A methionine on one helix of the target sat amid aromatic and aliphatic side chains from the antibody's heavy chain, while the light chain lay along a neighbouring helical stretch. The target was the signal recognition particle 9 kDa protein from Nyssorhynchus, and the binder was an antibody Fv. All structures and binding outcomes here were computed, not measured.

Target sequence: MVFVKSWEDFEIAAENMYMANPCQCRFTMKYTHARGAVVLKLTDNSKCVQYKTEVLSELKRIEKFSGNLIQMMASRE

Starting binder: VH: EVQLVQSGAEVKKPGSSVKVSCKASGGTFSSYSYSWVRQAPGQGLEWMGVIYPKFGKTNYAQKFQGRVTITADESTSTAYMELSSLRSEDTAVYYCARSHRGTLLLSLVYWGQGTLVTVSS VL: NFMLTQPHSVSESPGKTVTISCTRSSGSIRNDYVQWYQQRPGSAPTTVIYEDDERPSGVPDRFSGSIDSSSNSASLTISGLKTEDEADYYCQSLDPSRRRAVFGGGTKLTVL

Modelled complex:
């Protein structure tokens, strides 16, 4: 289980993981009230990548990427 | 600096095929997606499809499914679009475009100069 | 799936401000990044705005992009209008459910 240091690193790692194994990926996003933090996780059967942020200015791009990924996962044929 | 340089104009007969190239520079070729967009005379922009070179995966607009093939050659940093069974309504300028960052967002930020393909008997 | 609708044409005088709209037919305009392209006659498109409101290097700051959730639209605003801004303008967004780019129909800007 690995936390990456930046949003860009998470975005790249998540794209790579999804594109390699689209049917096996599971994505979660959790808001932690006590810390005001968002934690993102993408996992398949063998790897897991996570990103945590308390920076509000990142929420726009996080929400857009997350929404796009979820829609792609839901619309698989 | 990102540059996309396309092959020259072509004149084709109906029923034939055309293959347009797009040589990319600036950044690691396989880190991006490459889309093909065409524009018929006096018309708007029409997305044809995309390639993700890192994964060798493609996605095509339904209108062109079965007629278009998009490929990439990482050793030459070049994307290709081949359109078969050409008709006169395929007369257009064909553009390649590259994503800004990553592959999933299709933010087509960098554009080639365009390639005129004329289909006439 | 959705469409992006733009006015067919707009016009304004040099030095003034013009706004070009791009209205999304279904789903929220906030869901997916919007790009704006300028195309002068006989030329390839060039990007003037990407990711809603970002300008590429070399694009003057008189070009700006914005999102309006209440009208479900994006806007390109060009202030201090110059005759060289006369061009066709296209908006574009991603449709992730179909993994394709969606373009607006284009807007012809005339500078009078």
């Amino acid at each position: 289980m690995v936390f990456v240091k930046s949003w860009e690193d998470f975005e790249i790692a998540a794209e790579n993981m999804y594109m390699a194994n689209p049917c096996q990926c599971r994505f979660t996003m959790k808001y932690t009230h006590a810390r005001g933090a968002v934690v993102l996780k993408l996992t398949d059967n063998s790897k897991c990548v996570q990103y945590k942020t308390e920076v509000l200015s990142e929420l726009k791009r996080i929400e857009k990427f997350s929404g796009n990924l979820i829609q792609m996962m839901a619309s698989r044929e | 600096e990102v540059q996309l340089v396309q092959s020259g104009a072509e004149v084709k007969k109906p029923g034939s095929s055309v293959k347009v190239s797009c040589k990319a520079s600036g950044g690691t070729f396989s880190s991006y997606s490459y889309s093909w967009v065409r524009q018929a005379p006096g018309q708007g922009l029409e997305w044809m499809g995309v390639i993700y070179p890192k994964f060798g995966k493609t996605n095509y607009a339904q209108k062109f499914q079965g007629r278009v093939t998009i490929t990439a050659d990482e050793s030459t940093s070049t994307a290709y679009m081949e359109l078969s069974s050409l008709r006169s309504e395929d007369t257009a300028v064909y553009y390649c475009a590259r994503s800004h960052r990553g592959t999933l967002l299709l933010s087509l930020v960098y554009w080639g100069q365009g390639t005129l393909v004329t289909v006439s008997s | 799936n959705f469409m992006l609708t733009q006015p067919h044409s707009v016009s304004e005088s040099p030095g003034k401000t013009v706004t070009i709209s791009c209205t999304r037919s279904s789903g929220s305009i906030r869901n997916d990044y919007v790009q704006w392209y300028q195309q002068r006659p006989g030329s390839a498109p060039t990007t003037v705005i990407y990711e809603d409101d970002e300008r590429p290097s070399g694009v003057p700051d008189r070009f700006s992009g914005s999102i309006d959730s209440s009208s479900n639209s994006a806007s390109l605003t060009i202030s201090g209008l110059k005759t060289e801004d006369e061009a066709d303008y296209y908006c574009q967004s991603l449709d992730p459910s179909r993994r394709r780019a969606v373009f607006g129909g284009g807007t012809k800007l005339t500078v009078l």

That methionine is Met19. Numbering runs sequentially along each chain, not by an antibody scheme. Each mutant was made from the running best, initially the starting binder, and compared with it.

## Mutant 1: light-chain Asp32Ser

With light-chain Asp32Ser, the binder was predicted to bind more tightly. The aspartate in CDR-L1 had only grazed target Lys64 and Asn68, whereas serine hydrogen-bonded to Asn68, suggesting that a small hydroxyl fitted better. Light-chain Arg99 also gained contacts with target Met72 and Ser75. This became the running best.

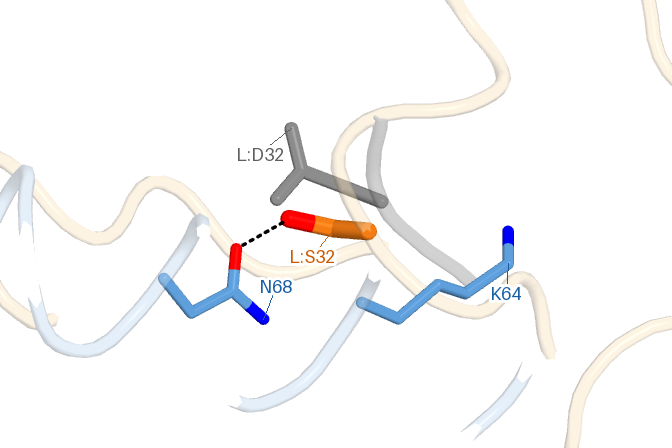
Light-chain Asp32Ser, with the old side chain gray, the new one orange, and target Lys64 and Asn68 blue. Only one of the repeated predictions is pictured each time, with dashes for its possible hydrogen bonds; the text follows the consensus of the predictions, so the two can differ.

## Mutant 2: light-chain Asn31Arg/Ser97Tyr

Asn31Arg/Ser97Tyr on the light chain left predicted binding about level with the running best. Arginine rested against target Gly67 and Gln71, where asparagine had made only glancing contact. Tyrosine packed against target Ser75, but the backbone hydrogen bond there disappeared. Gains and losses may have cancelled, and neither mutation was kept.

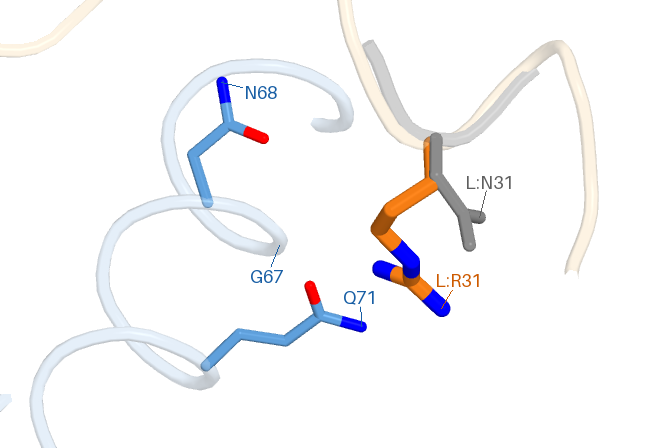
Light-chain Asn31Arg with target Gly67, Asn68 and Gln71.

## Mutant 3: light-chain Arg30Pro/Tyr33Leu

A note on light-chain Arg30Pro/Tyr33Leu: modelled binding fell sharply. Proline lost arginine's backbone hydrogen bond to target Lys64, and leucine touched Lys64 without reaching Arg61 as tyrosine had. Other light-chain contacts with target Asn68 and Tyr18 went too. CDR-L1 may have shifted, though neither mutation could be blamed alone.

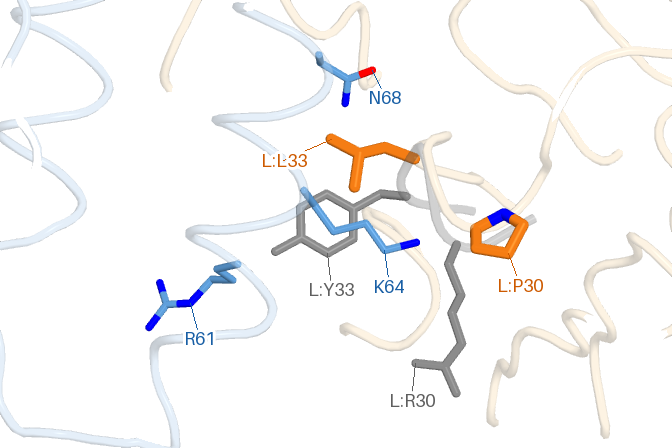
Light-chain Arg30Pro/Tyr33Leu with target Arg61, Lys64 and Asn68.

## Mutant 4: heavy-chain Lys57Trp

Consider heavy-chain Lys57Trp, which left predicted binding much as it was. This CDR-H2 position exchanged a hydrogen bond to the backbone of target Met19 for packing against Tyr18, Met19 and Pro22, and light-chain Leu94 reached target Asn68. The broader contact brought no evident advantage, so lysine stayed.

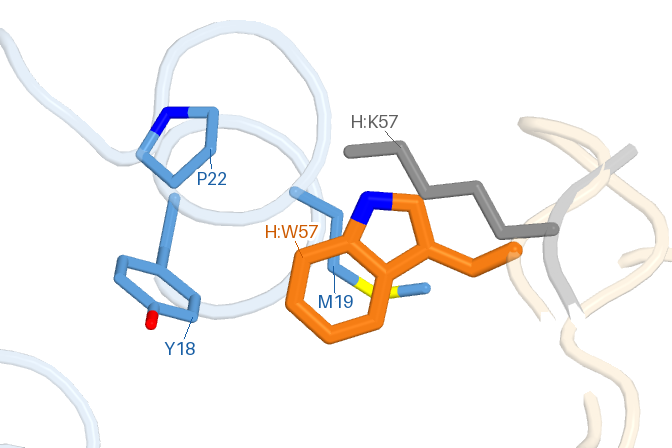
Heavy-chain Lys57Trp with target Tyr18, Met19 and Pro22.

## Mutant 5: light-chain Pro96Tyr

With light-chain Pro96Tyr, the binder was expected to bind less tightly. The CDR-L3 proline had nestled against target Asn68, Gln71 and Met72. Tyrosine hydrogen-bonded to Asn68 but lost Gln71. Light-chain Ser32 and heavy-chain Leu105 let go of Asn68, perhaps crowded out, and light-chain Arg99 lost its bond to the Met72 backbone.

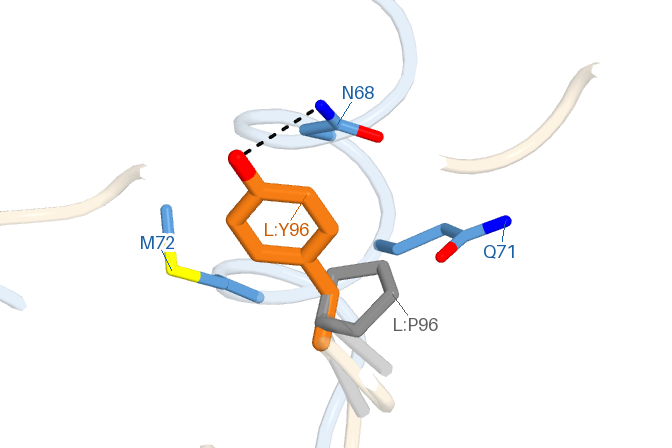
Light-chain Pro96Tyr with target Asn68, Gln71 and Met72.

## Mutant 6: light-chain Pro96Gln

Pro96Gln on the light chain took computed binding below the running best. Of proline's target partners, the flexible, polar glutamine kept only Gln71, apparently a poor substitute for a compact ring. Hydrogen bonds from light-chain Ser32 to target Asn68 and light-chain Arg99 to target Ser75 also vanished.

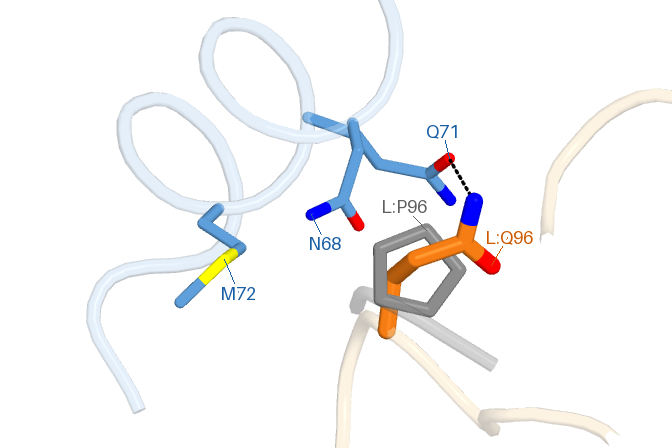
Light-chain Pro96Gln with target Asn68, Gln71 and Met72.

## Mutant 7: heavy-chain Lys57Phe

As for heavy-chain Lys57Phe, predicted binding went down. Phenylalanine leaned on target Met19 in place of lysine's hydrogen bond to its backbone, and light-chain Arg99 stopped packing against target Met72. Tryptophan had shed the same bond without penalty, so that loss alone did not explain the result.

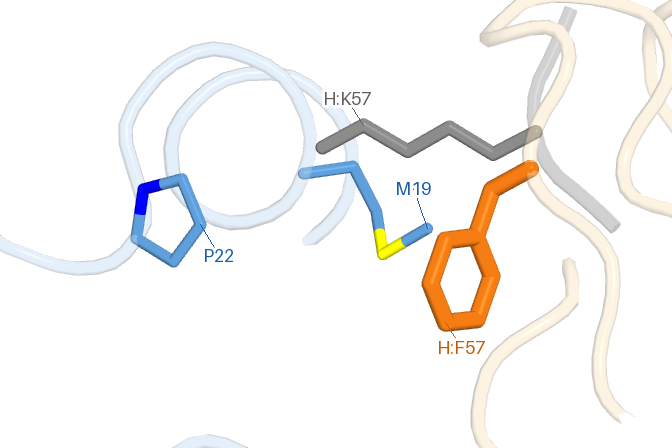
Heavy-chain Lys57Phe with target Met19 and Pro22.

## Mutant 8: light-chain Pro96Thr

Consider light-chain Pro96Thr, which worsened modelled binding. Threonine kept proline's packing partners and added a hydrogen bond to target Asn68, yet light-chain Arg99 lost its bonds to target Ser75 and the Met72 backbone. Proline restricts the backbone, and may have been holding the loop in shape for its neighbours.

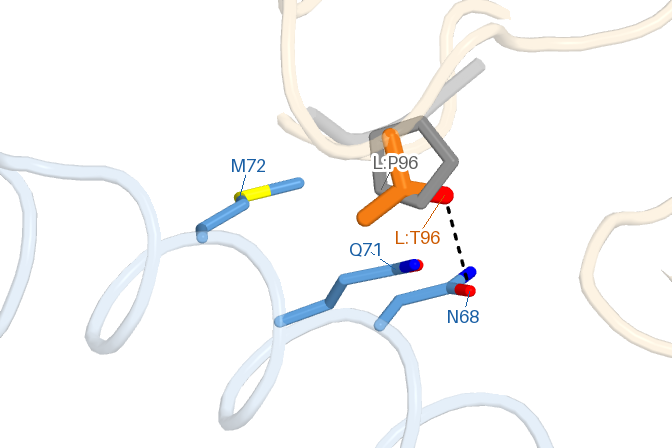
Light-chain Pro96Thr with target Asn68, Gln71 and Met72.

## Mutant 9: light-chain Pro96Trp

With light-chain Pro96Trp, the binder was predicted to bind far less tightly. Tryptophan lost target Gln71, though both it and the backbone of light-chain Asn31 gained hydrogen bonds to target Asn68. Light-chain Ser32 and heavy-chain Leu105 lost Asn68, and light-chain Arg99 lost target Ser75. Bulk probably compounded the cost of removing proline.

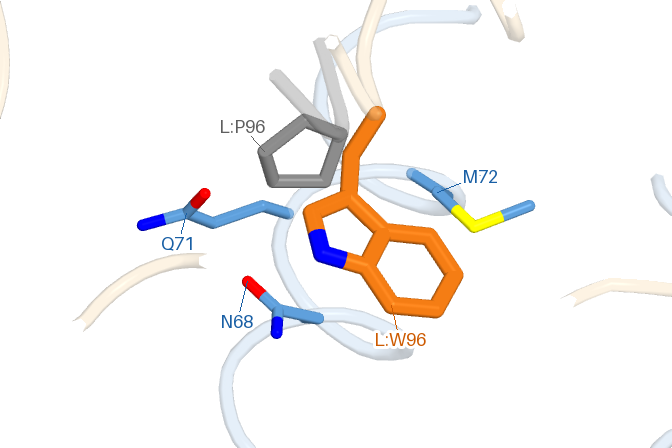
Light-chain Pro96Trp with target Asn68, Gln71 and Met72.

## Mutant 10: heavy-chain Thr103Leu

Thr103Leu on the heavy chain lifted predicted binding above the running best. This CDR-H3 position kept its backbone hydrogen bond to target Glu15 and traded the side-chain bond for packing. Light-chain Leu94 also met target Asn68. Glutamate has a hydrocarbon stem beneath its charged tip, which leucine plausibly covered better. The mutation was carried forward.

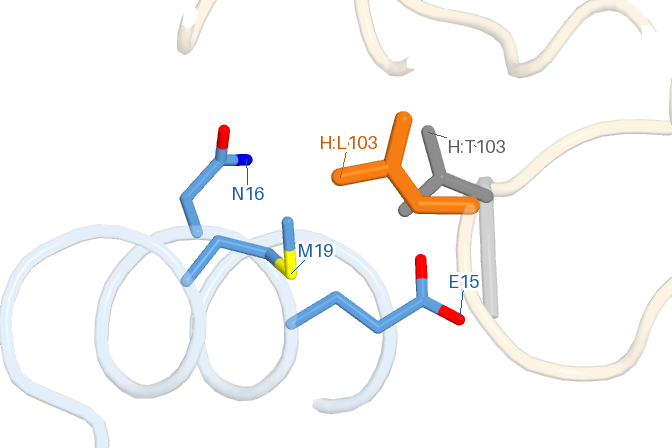
Heavy-chain Thr103Leu with target Glu15, Asn16 and Met19.

## Mutant 11: heavy-chain Leu105Pro

A note on heavy-chain Leu105Pro: computed binding dropped. Leucine had lain against target Phe65 and Asn68, while proline merely brushed Glu11 and Glu15. A new salt bridge between light-chain Arg30 and target Glu63 apparently could not repay the lost packing.

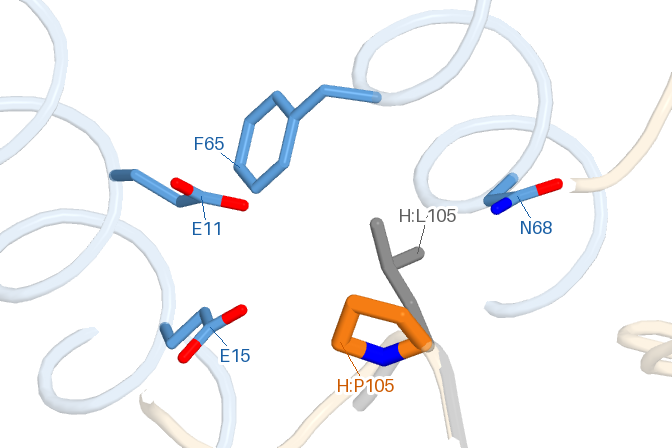
Heavy-chain Leu105Pro with target Glu11, Glu15, Phe65 and Asn68.

## Mutant 12: heavy-chain Phe55Leu

Consider heavy-chain Phe55Leu, which greatly weakened predicted binding. The ring had spanned target Asn16, Met19 and Ala20, but leucine reached only Met19. Heavy-chain Lys54 lost its hydrogen bond to Asn16, and heavy-chain Leu105 came away from target Phe65 and Asn68. The flat ring may have helped seat the surrounding loops.

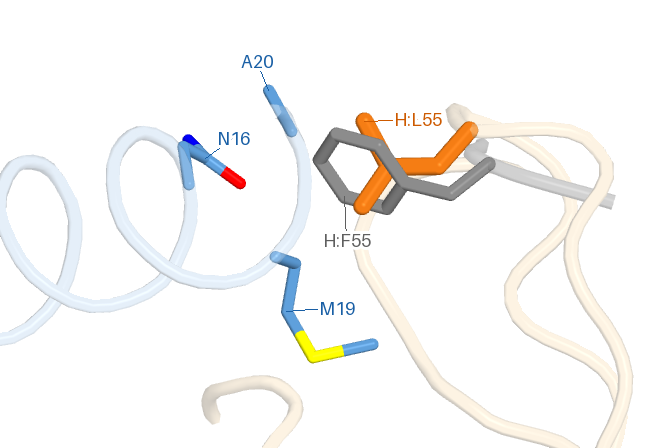
Heavy-chain Phe55Leu with target Asn16, Met19 and Ala20.

## Mutant 13: heavy-chain Lys57Gly

With heavy-chain Lys57Gly, the binder was expected to bind about as tightly. Glycine gave up lysine's hydrogen bond and packing at target Met19, and light-chain Arg99 lost a salt bridge to target Glu77. These contacts seemed dispensable, but the running best stayed unchanged.

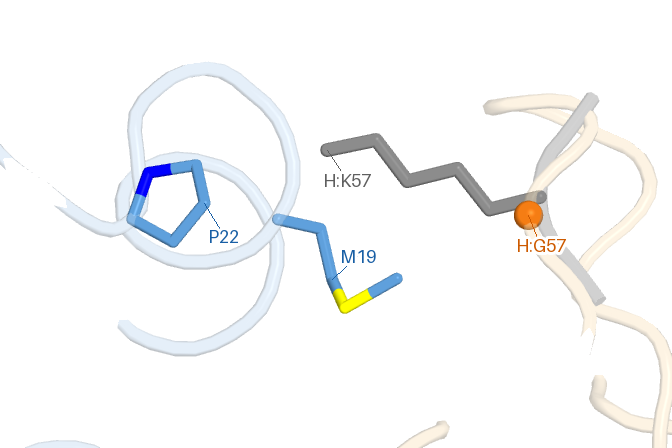
Heavy-chain Lys57Gly with target Met19 and Pro22.

## Mutant 14: heavy-chain Phe55Tyr/Ser107Ile

Phe55Tyr/Ser107Ile on the heavy chain raised modelled binding over the running best. Tyrosine preserved the ring's packing against target Asn16, Met19 and Ala20 and added hydrogen bonds to the side chain and backbone of Asn16. Neither serine nor isoleucine at heavy-chain position 107 made lasting target contact. Tyrosine offered the more visible explanation, but the mutations were not tested separately. Both were kept.

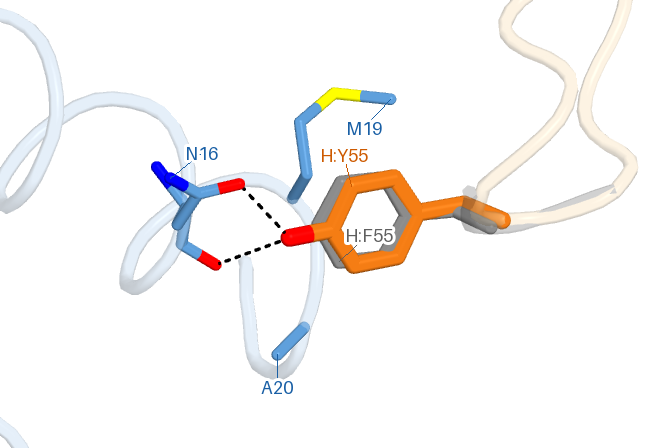
Heavy-chain Phe55Tyr with target Asn16, Met19 and Ala20.

## Mutant 15: light-chain Ser32Asn

As for light-chain Ser32Asn, predicted binding declined. Asparagine still hydrogen-bonded to target Asn68, but neighbouring light-chain Tyr33 slipped off target Arg61. Since the similarly sized aspartate had also trailed serine, small size probably mattered alongside the bond.

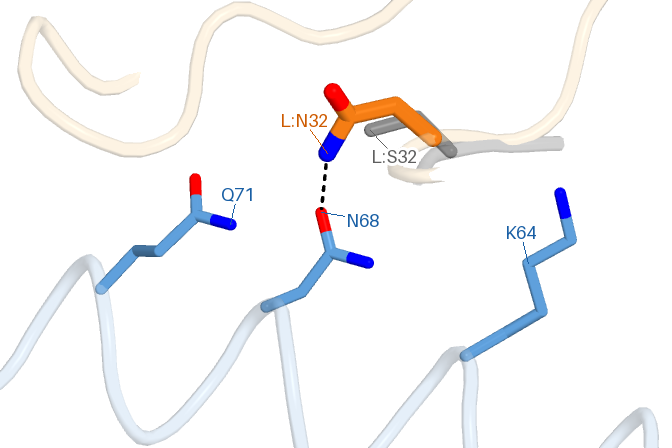
Light-chain Ser32Asn with target Lys64, Asn68 and Gln71.

## Mutant 16: light-chain Ser32Gly/Tyr33Ala

Consider light-chain Ser32Gly/Tyr33Ala, which reduced computed binding steeply. Glycine replaced serine's hydrogen bond to target Asn68 with a backbone bond to Lys64. Alanine only skimmed Asn68, abandoning tyrosine's contact with target Arg61 and Lys64. Heavy-chain Lys57 and Leu103 lost packing too, and light-chain Asn31 lost its backbone bond to Asn68. Removing the ring was a plausible cause, though not an isolated one.

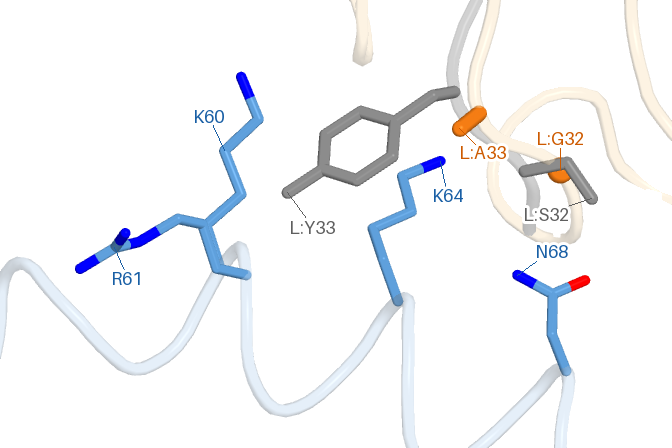
Light-chain Ser32Gly/Tyr33Ala with target Lys60, Arg61, Lys64 and Asn68.

## Mutant 17: heavy-chain Lys57Trp/Leu105Tyr

With heavy-chain Lys57Trp/Leu105Tyr, the binder was predicted to bind much less tightly. Tryptophan touched target Met19 without lysine's hydrogen bond. Tyrosine kept target Asn68 but left Phe65 to pack against and hydrogen-bond with Glu11, and some light-chain contacts with target Asn68 and Met72 disappeared. Lys57Trp alone had been neutral in an earlier background, so suspicion fell on the bulkier, more polar replacement for leucine.

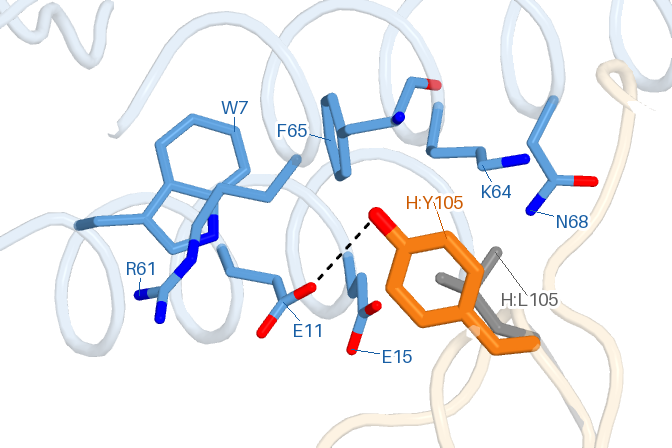
Heavy-chain Leu105Tyr with target residues including Glu11, Phe65 and Asn68.

## The overall best

The best design was mutant 14, combining light-chain Asp32Ser with heavy-chain Phe55Tyr/Thr103Leu/Ser107Ile. Its predicted binding was far better than the starting binder's, and its interface was modelled with confidence.

Final binder: VH: EVQLVQSGAEVKKPGSSVKVSCKASGGTFSSYSYSWVRQAPGQGLEWMGVIYPKYGKTNYAQKFQGRVTITADESTSTAYMELSSLRSEDTAVYYCARSHRGLLLLILVYWGQGTLVTVSS VL: NFMLTQPHSVSESPGKTVTISCTRSSGSIRNSYVQWYQQRPGSAPTTVIYEDDERPSGVPDRFSGSIDSSSNSASLTISGLKTEDEADYYCQSLDPSRRRAVFGGGTKLTVL

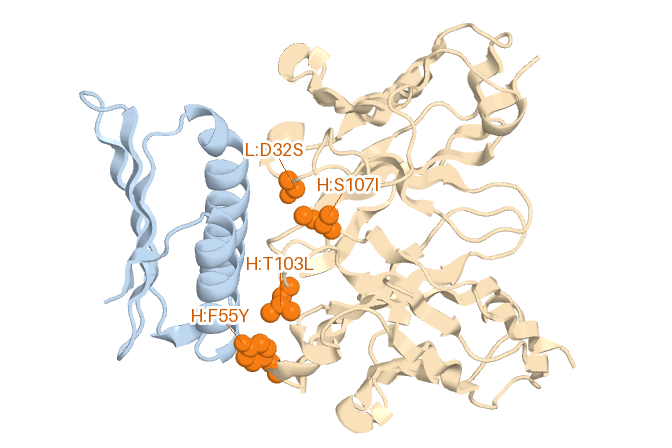
The final complex, with the target pale blue, the binder pale orange, and side chains that differ from the start as orange spheres.

## What this target wants

Around target Glu15, Asn16 and Met19, the predictions favored an aromatic ring at heavy-chain position 55, best as tyrosine alongside heavy-chain Ile107, and leucine at heavy-chain position 103. Heavy-chain Leu104, never varied, bridged target Met19 and Met72, while heavy-chain Leu105 suited target Phe65 and Asn68.

On the light chain, they favored a small hydrogen-bonding serine at position 32 and a compact, rigid proline at 96, both facing target Asn68. Light-chain Tyr33 looked worth keeping against target Arg61 and Lys64, although it was only changed in pairs. Salt bridges from light-chain Asp52 and Asp53 to target Lys60, and heavy-chain Arg101 to target Glu11, persisted but went untested.

The predictions argued against replacing light-chain Pro96 or heavy-chain Leu105, enlarging light-chain Ser32, or removing the ring at heavy-chain position 55, and no replacement for heavy-chain Lys57 helped. They generally favored new contacts that left the neighbouring ones intact.